# Fitting a minibinder to a DUF6876 protein

A tryptophan, with its broad double ring, sits on one helix of a DUF6876 domain-containing protein from Betaproteobacteria. That protein was the target for a 94-residue minibinder, modelled with its third and fourth helices against the tryptophan and the nearby surface.

Target sequence: MTNKASLEIESALRQFTGTEHYYRTNGNLVVTDGVKFLADEAKCYWLLDLYASHLIGVHGEQESFTVLKLTRVGAGAKVVIEDGNGNQLAQQHIEYTDFPLASVTLYGVWDGSMWIVMLTSEY

Starting binder sequence: MREKFKEIKEKVKGITEENKRALTKEYISIVKDSIKELEAIGDPKNDDLIEFLYLNVRFFTNSLKLMEVSEMLNAGYMKLLLTILIDIVLLFMN

The two are predicted to dock like this:
């Protein structure tokens, strides 16, 4: 069931249609204003770490566009990372999470040296 | 080394506010030992795994610094993060 906090997060996410800043994370990954908002409000920096980790194996010079899809399943979640054509590059089952949204989709774009992760509305 | 990662994953299931720092340090030690072992072998097939293990050292060294000041890095969060990253290590090792 969607609660008030998750509805407020989802509503705010729609307002991010581009980015003014990029924020470096611990991986070889930078995030947009919208993704920083998501990570702070949903307390999901672990999801960025998960994305960065799987992207090590993708090699951005070979696959420059990826899509992360998280879907809540029971008490946990399933994360699938795809290329731009819907082919699966990785997946990971999460046994338990308190991630507040039923689902989220992120894009990861290789700029020649690092992955830029953004909301779909910011693409 | 695969067995050490399975072993620490089991310990992480029992993480508490009292032992989260010690368990995080133990994980970092296992990761550093694994890096030494893999670098001594020198097989380029391990390059992605080695890169990921270095990333793990950075992630959790930063976690140790922030545990004193961040309420987000509670035992529940650390259980989630450690479990996720250990599972990815095991995936790279397959």
């Amino acid at each position: 069931m969607t609660n008030k906090a998750s509805l407020e997060i989802e509503s705010a996410l729609r307002q991010f249609t581009g980015t003014e800043h990029y924020y470096r994370t611990n991986g070889n990954l930078v995030v947009t204003d919208g993704v920083k908002f998501l990570a702070d409000e949903a307390k999901c920096y672990w999801l960025l770490d998960l994305y960065a980790s799987h992207l090590i194996g993708v090699h951005g010079e070979q696959e420059s566009f990826t899509v992360l899809k998280l879907t809540r399943v029971g008490a946990g979640a399933k994360v699938v990372i795809e290329d731009g054509n819907g082919n699966q590059l990785a997946q990971q089952h999460i046994e338990y999470t308190d991630f507040p949204l039923a689902s989220v989709t992120l894009y990861g774009v290789w700029d020649g040296s690092m992955w830029i992760v953004m909301l779909t509305s910011e693409y | 080394m695969r067995e050490k990662f399975k072993e620490i994953k089991e310990k992480v299931k029992g993480i508490t506010e009292e032992n989260k720092r010690a368990l995080t340090k133990e994980y970092i030690s296992i990761v550093k030992d694994s890096i030494k072992e893999l670098e001594a072998i020198g097989d380029p097939k391990n390059d992605d795994l080695i890169e990921f293990l270095y990333l793990n050292v950075r992630f959790f060294t930063n976690s140790l610094k922030l545990m004193e000041v961040s309420e987000m890095l509670n035992a529940g969060y650390m259980k989630l993060l450690l479990t996720i990253l250990i599972d990815i290590v095991l995936l790279f090792m397959n």

Nothing here was measured: the structures were predicted, and every effect on binding came from a model's assessment of the interface. Each design was built from and compared with the working design, the best so far. Target residues are labelled as such, and all others belong to the binder.

## 1. Ile84 to Met

Ile84, on the fourth helix, nestled among target Trp46, Leu50 and Ile94, its backbone hydrogen-bonded to target Gln92. Methionine was predicted to impair binding severely. The binder could no longer be placed reliably, suggesting that this hydrophobic patch prefers a compact, branched side chain.

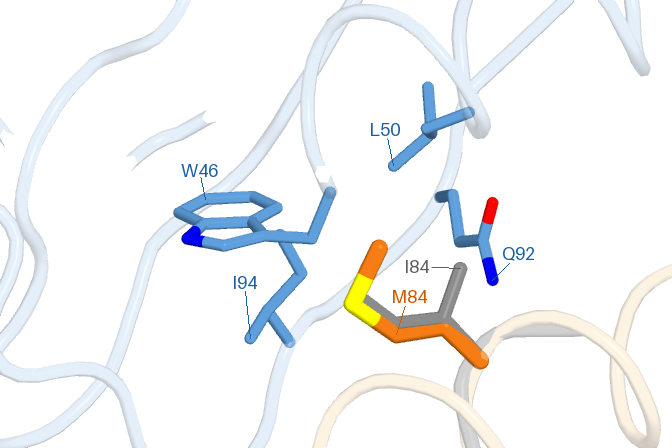
Ile84 to Met, laid onto the earlier pose, with the old side chain gray, the new one orange and target Trp46, Leu50, Gln92 and Ile94 blue. These views use one predicted model apiece and draw its polar contacts as dashes; a bond that most other predictions lack is treated as absent in the text.

## 2. Asp48 to Ala

On the third helix, Asp48 touched target Ile56 and hydrogen-bonded to target His59. The predicted effect of alanine was strongly negative. No dependable binding arrangement emerged, perhaps because a methyl group cannot replace the carboxylate's hydrogen bond.

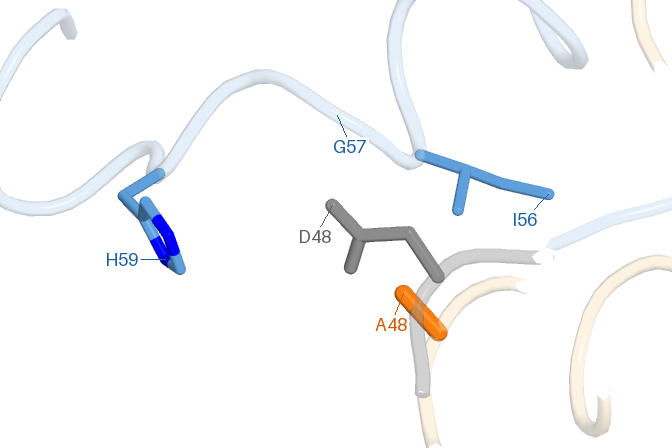
Asp48 to Ala beside target Ile56, Gly57 and His59.

## 3. Phe59 to Lys and Leu81 to Gln

Phe59, on the third helix, lay against target Asn26 and Asp49, while Leu81, on the fourth, met target Trp46 and Asp49. The double substitution underperformed badly in silico, leaving the binder's placement uncertain. Lost hydrophobic packing may be responsible, but neither change can be blamed alone.

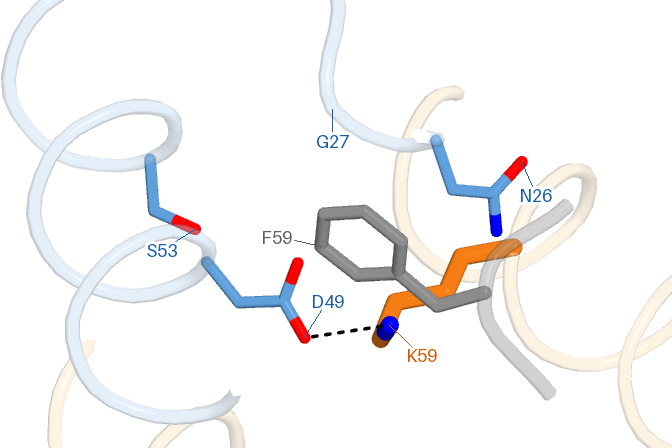
Phe59 to Lys near target Asn26, Gly27, Asp49 and Ser53.

## 4. Leu80 to Gln

Leu80 rested against target Trp46 from the fourth helix. Glutamine was predicted to be very harmful, and gave no convincing complex. Its polar amide may be costly to shield from water beside the tryptophan ring.

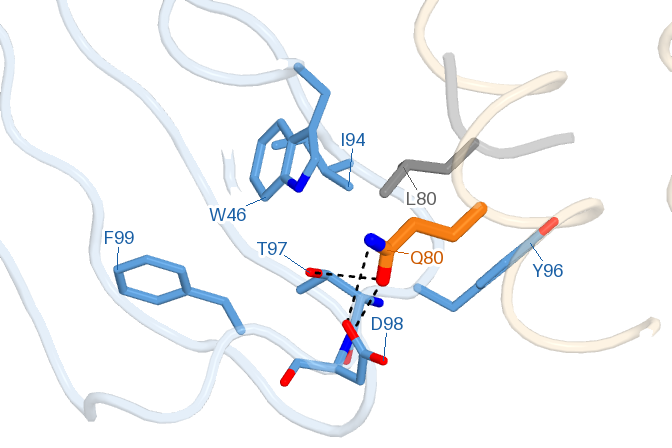
Leu80 to Gln near target Trp46, Ile94, Tyr96 and Thr97.

## 5. Leu80 to Met

The same leucine beside target Trp46 next became methionine. The predicted effect was negative. Methionine kept that contact and reached target Thr97, but Leu81 lost touch with target Asp49. Staying nonpolar probably limited the damage compared with glutamine.

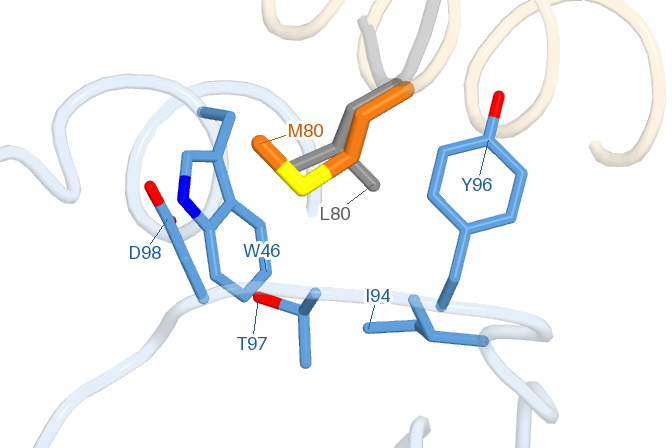
Leu80 to Met with target Trp46, Ile94 and Thr97.

## 6. Arg58 to Lys

Arg58, on the third helix, had no consistent partner on the target. Lysine was predicted to be harmless but no help, and was not kept. It found no partner either, as might be expected when one long, positive side chain replaces another.

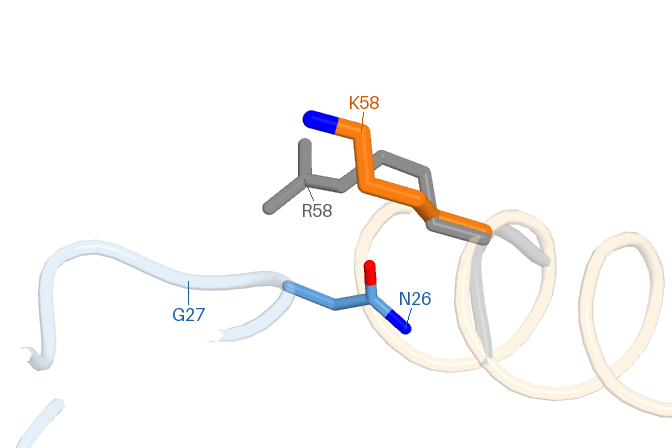
Arg58 to Lys near target Asn26 and Gly27.

## 7. Leu85 to Met

Leu85, on the fourth helix, only grazed target Asp49 and Ser53. Methionine underperformed in silico. It made fuller contact with target Asp49, so the contacts alone do not explain the decline.

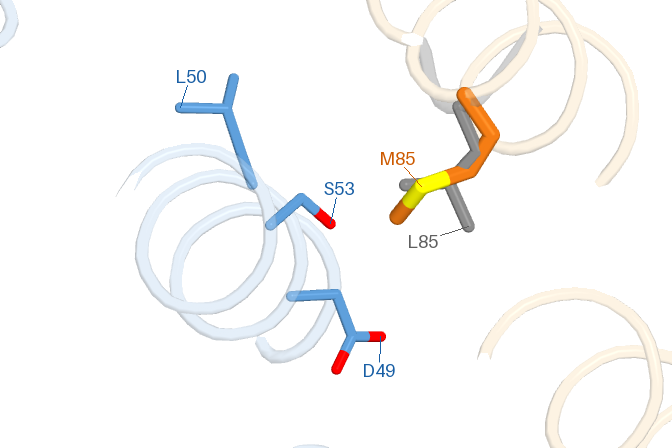
Leu85 to Met beside target Asp49, Leu50 and Ser53.

## 8. Arg58 to Glu

This design reversed the charge of the unpartnered Arg58. Glutamate was predicted to improve binding, and entered the working design. It hydrogen-bonded to the backbone of target Gly27, in a loop. A carboxylate suits a backbone NH, though the change in charge may have mattered more than this particular bond.

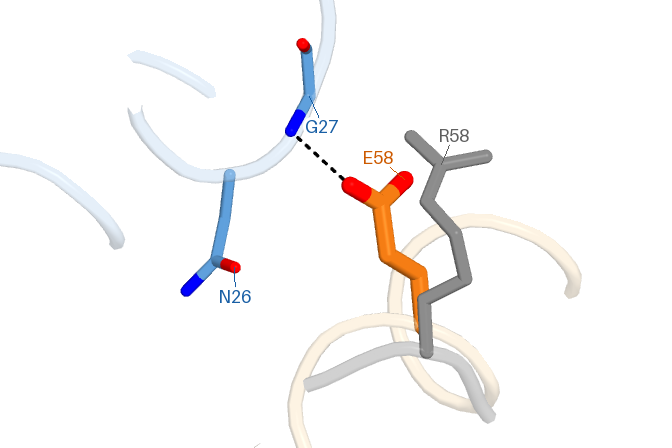
Arg58 to Glu near target Asn26 and Gly27.

## 9. Leu81 to Arg and Leu85 to Tyr

Leu81 contacted target Trp46 and Asp49, and Leu85, a turn away, brushed target Asp49 and Ser53. Replacing both had a strongly negative predicted effect. Arg81 formed a salt bridge with target Asp49, and Tyr85 hydrogen-bonded to the same residue. However, Leu55 parted from target Ile56, and Glu58 and Asn62 lost their hydrogen bonds to target Gly27 and Asn26, respectively. The bulkier pair may have pushed the third helix out of position.

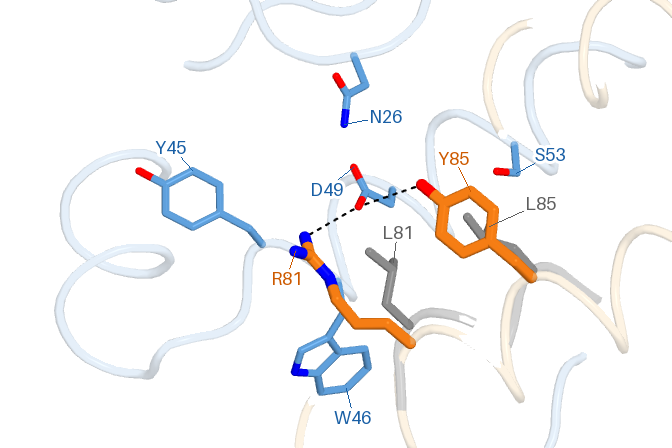
Leu81 to Arg and Leu85 to Tyr with target Asn26, Trp46, Asp49 and Ser53.

## 10. Leu85 to Ala

Leu85, in light contact with target Asp49 and Ser53, was shortened to alanine. This was predicted to impair binding greatly, and the model settled on no reliable arrangement. Such faint contacts hardly explain the result; leucine may also support the binder's own packing.

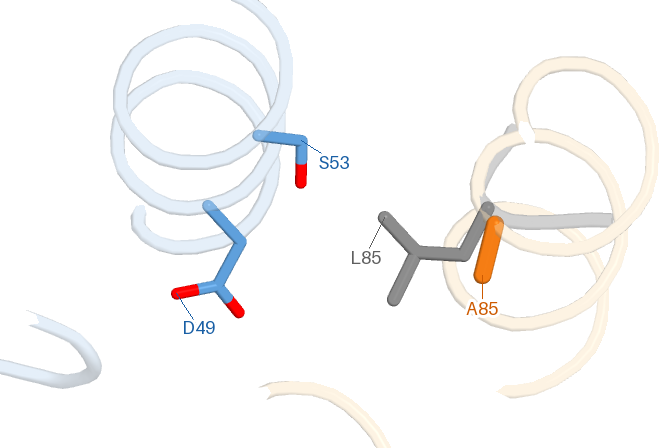
Leu85 to Ala, laid onto the earlier pose, with target Asp49 and Ser53.

## 11. Tyr77 to Trp

Tyr77, on the fourth helix, leaned on target Trp46 and hydrogen-bonded to its backbone. Tryptophan was predicted to be highly harmful. The binder's position became uncertain, plausibly because the larger ring lacks tyrosine's hydroxyl and fits the space differently.

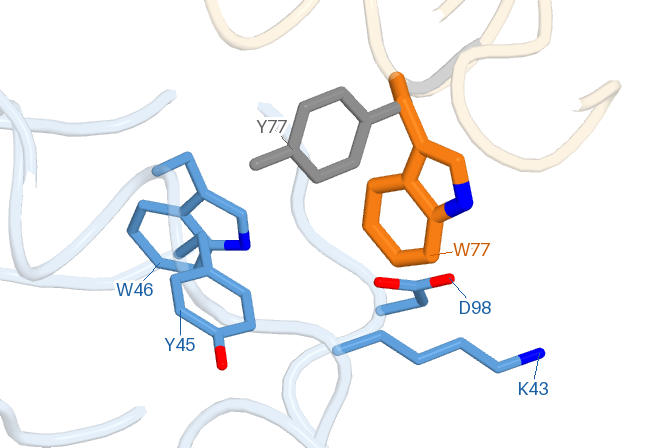
Tyr77 to Trp, overlaid on the earlier pose, with target Lys43, Tyr45 and Trp46.

## 12. Leu80 to Lys

Here Leu80, the neighbour of target Trp46, took on a positive charge. The design underperformed by a wide margin in silico and yielded no trustworthy complex. As with glutamine, a long side chain with a polar tip seemed ill suited to this spot.

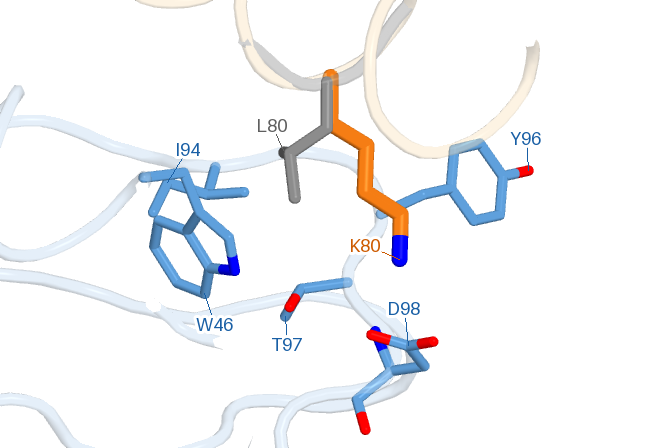
Leu80 to Lys, overlaid on the earlier pose, with target Trp46, Ile94 and Thr97.

## 13. Leu73 to Tyr

Leu73 sat in a binder loop without lasting target contact. Tyrosine was predicted to be helpful and was carried forward. It only skimmed target Tyr45, but Met72 gained contact with target Lys43, and Leu80 with target Thr97. The benefit may have been indirect, through a better-seated loop.

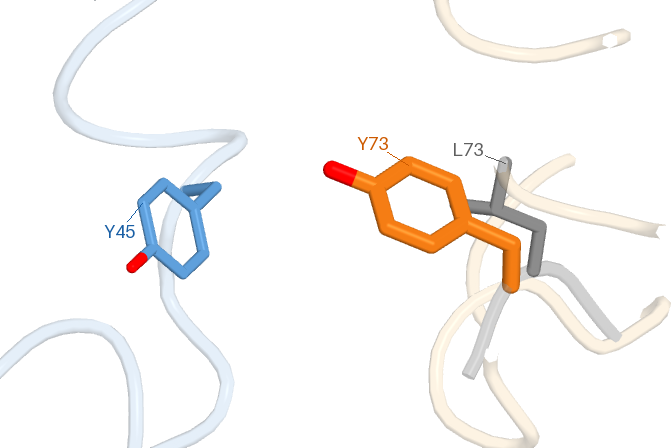
Leu73 to Tyr beside target Tyr45.

## 14. Glu58 to Asn and Tyr73 to Leu

Glu58 touched target Asn26 and bonded to the backbone of target Gly27, while Tyr73 grazed target Tyr45. Together, the substitutions had a large negative predicted effect. Neither replacement held a target contact. Asn62 lost its hydrogen bond to target Asn26, and the Met72 and Leu80 contacts gained with tyrosine disappeared. Undoing design 13 probably accounted for part of the loss, but asparagine's share was not isolated.

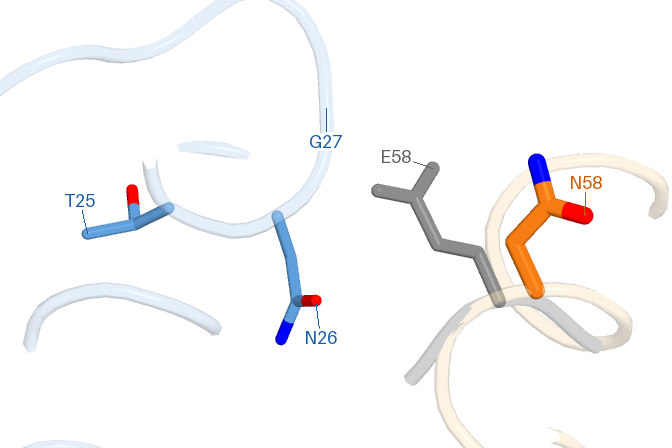
Glu58 to Asn near target Thr25, Asn26 and Gly27.

## 15. Phe52 to Leu and Phe59 to Ile

On the third helix, Phe52 met target Ser53 and Ile56, and Phe59 met target Asn26 and Asp49. The double substitution outperformed the working design in silico and replaced it. Both smaller residues kept those partners, Leu55 gained target Asn26 and Ser53, and Asp48 recovered the hydrogen bond to target His59 seen at the start. Trimming the rings may have let the helix sit closer, though the two contributions cannot be separated.

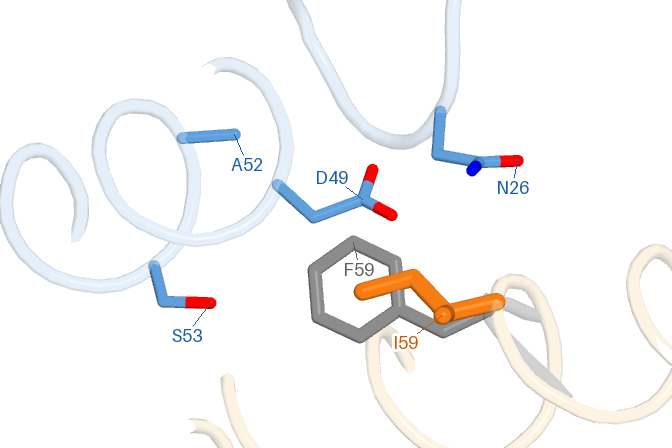
Phe59 to Ile among target Asn26, Asp49, Ala52 and Ser53.

## 16. Phe92 to Arg

Near the end of the fourth helix, Phe92 lay against target Ile56 and Gly57. The predicted effect of arginine was neutral, so phenylalanine stayed. Arginine hydrogen-bonded to the backbones of target Ser53 and Ile56, while Asp48 lost its bond to target His59. The gains and losses may have cancelled.

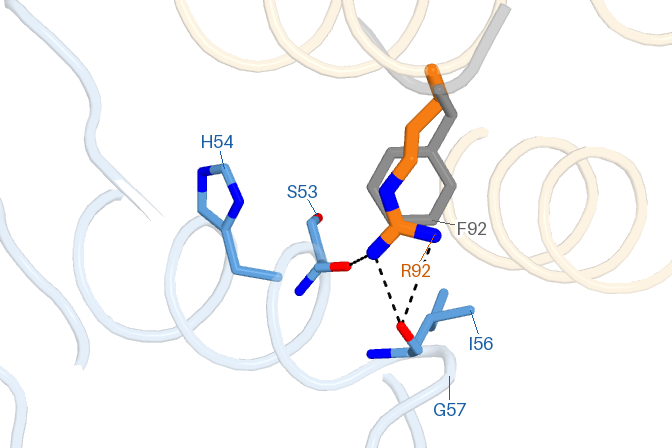
Phe92 to Arg with target Ser53, His54, Ile56 and Gly57.

## 17. Glu58 to Asp

Glu58, which reached target Asn26 and Gly27, was shortened by one carbon. Aspartate performed about equally in silico and was not adopted. It only brushed target Asn26 and lacked the bond to target Gly27, hinting that negative charge counted for more than that bond.

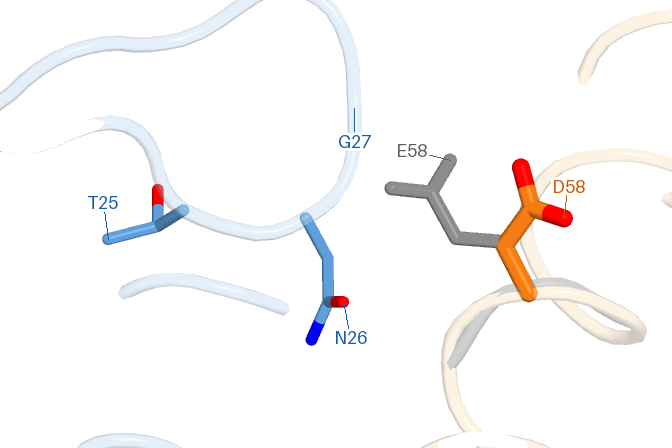
Glu58 to Asp near target Thr25, Asn26 and Gly27.

## 18. Asn62 to Ile and Leu80 to Ala

Asn62, on the third helix, hydrogen-bonded to target Asn26, and Leu80 touched target Trp46 and Thr97. Changing both was predicted to be harmless, without displacing the working design. Ile62 grazed target Asn26, Ala80 held no contact, Met72 lost target Tyr45, and Leu81 lost target Asp49. These losses leave the tolerance unexplained. Position 80 may accept a small nonpolar residue, or isoleucine may have compensated.

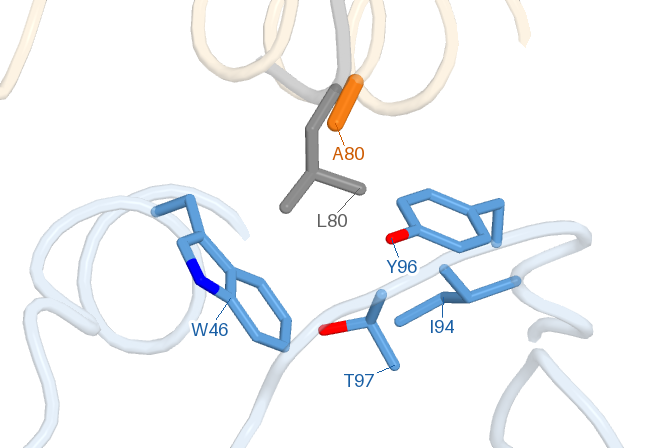
Leu80 to Ala near target Trp46, Ile94, Tyr96 and Thr97.

## 19. Leu81 to Asp

Leu81, against target Trp46 and Asp49, became aspartate. Predicted binding was essentially unchanged, and leucine was retained. Aspartate still touched target Trp46 but put a negative charge near target Asp49. The contacts do not reveal why the expected repulsion carried no clear cost.

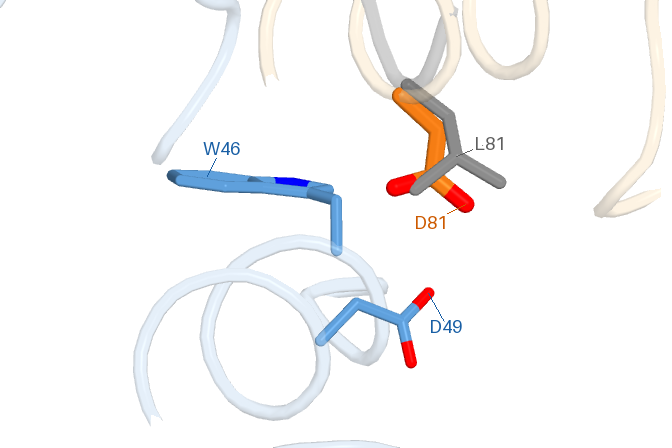
Leu81 to Asp beside target Trp46 and Asp49.

## What this target wants from a binder

The best overall was design 15, which far outperformed the start in silico and had a confidently predicted interface. It carried Phe52 to Leu, Arg58 to Glu, Phe59 to Ile and Leu73 to Tyr.

Final binder sequence: MREKFKEIKEKVKGITEENKRALTKEYISIVKDSIKELEAIGDPKNDDLIELLYLNVEIFTNSLKLMEVSEMYNAGYMKLLLTILIDIVLLFMN

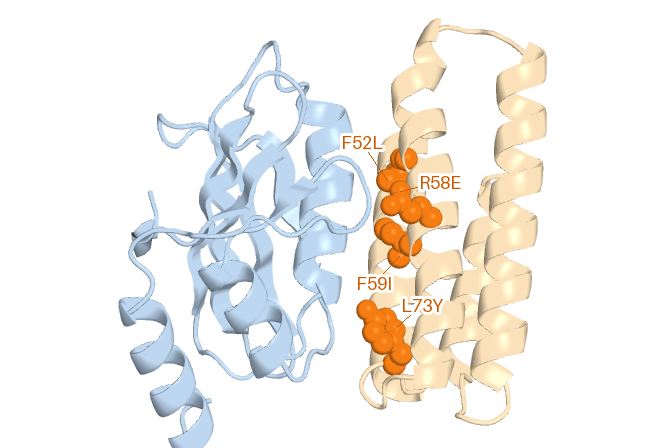
The final complex, with the target pale blue, the binder pale orange and the side chains that differ from the start as orange spheres.

On the fourth helix, the predictions favored tyrosine at 77 and isoleucine at 84 around target Trp46, with leucine at 85 despite its slight contacts. Ile88 and Phe92 extended the packing toward target His54 and Gly57. In the preceding loop, tyrosine was preferred to leucine at 73.

On the third helix, they favored aspartate at 48 facing target His59, an acidic residue at 58 near target Asn26 and Gly27, and the aliphatic pair Leu52 and Ile59 over two phenylalanines. Between that pair, Leu55 spanned the target's loop and helix.

Positions 81 and 92 each accepted a charged residue, and alanine at 80 was tolerated alongside isoleucine at 62. The predictions argued against long polar side chains at 80, methionine at 80, 84 or 85, tryptophan at 77, and alanine at 48 or 85. They also disfavored a bulky pair at 81 and 85, whose new bonds to target Asp49 came with lost contacts along the third helix.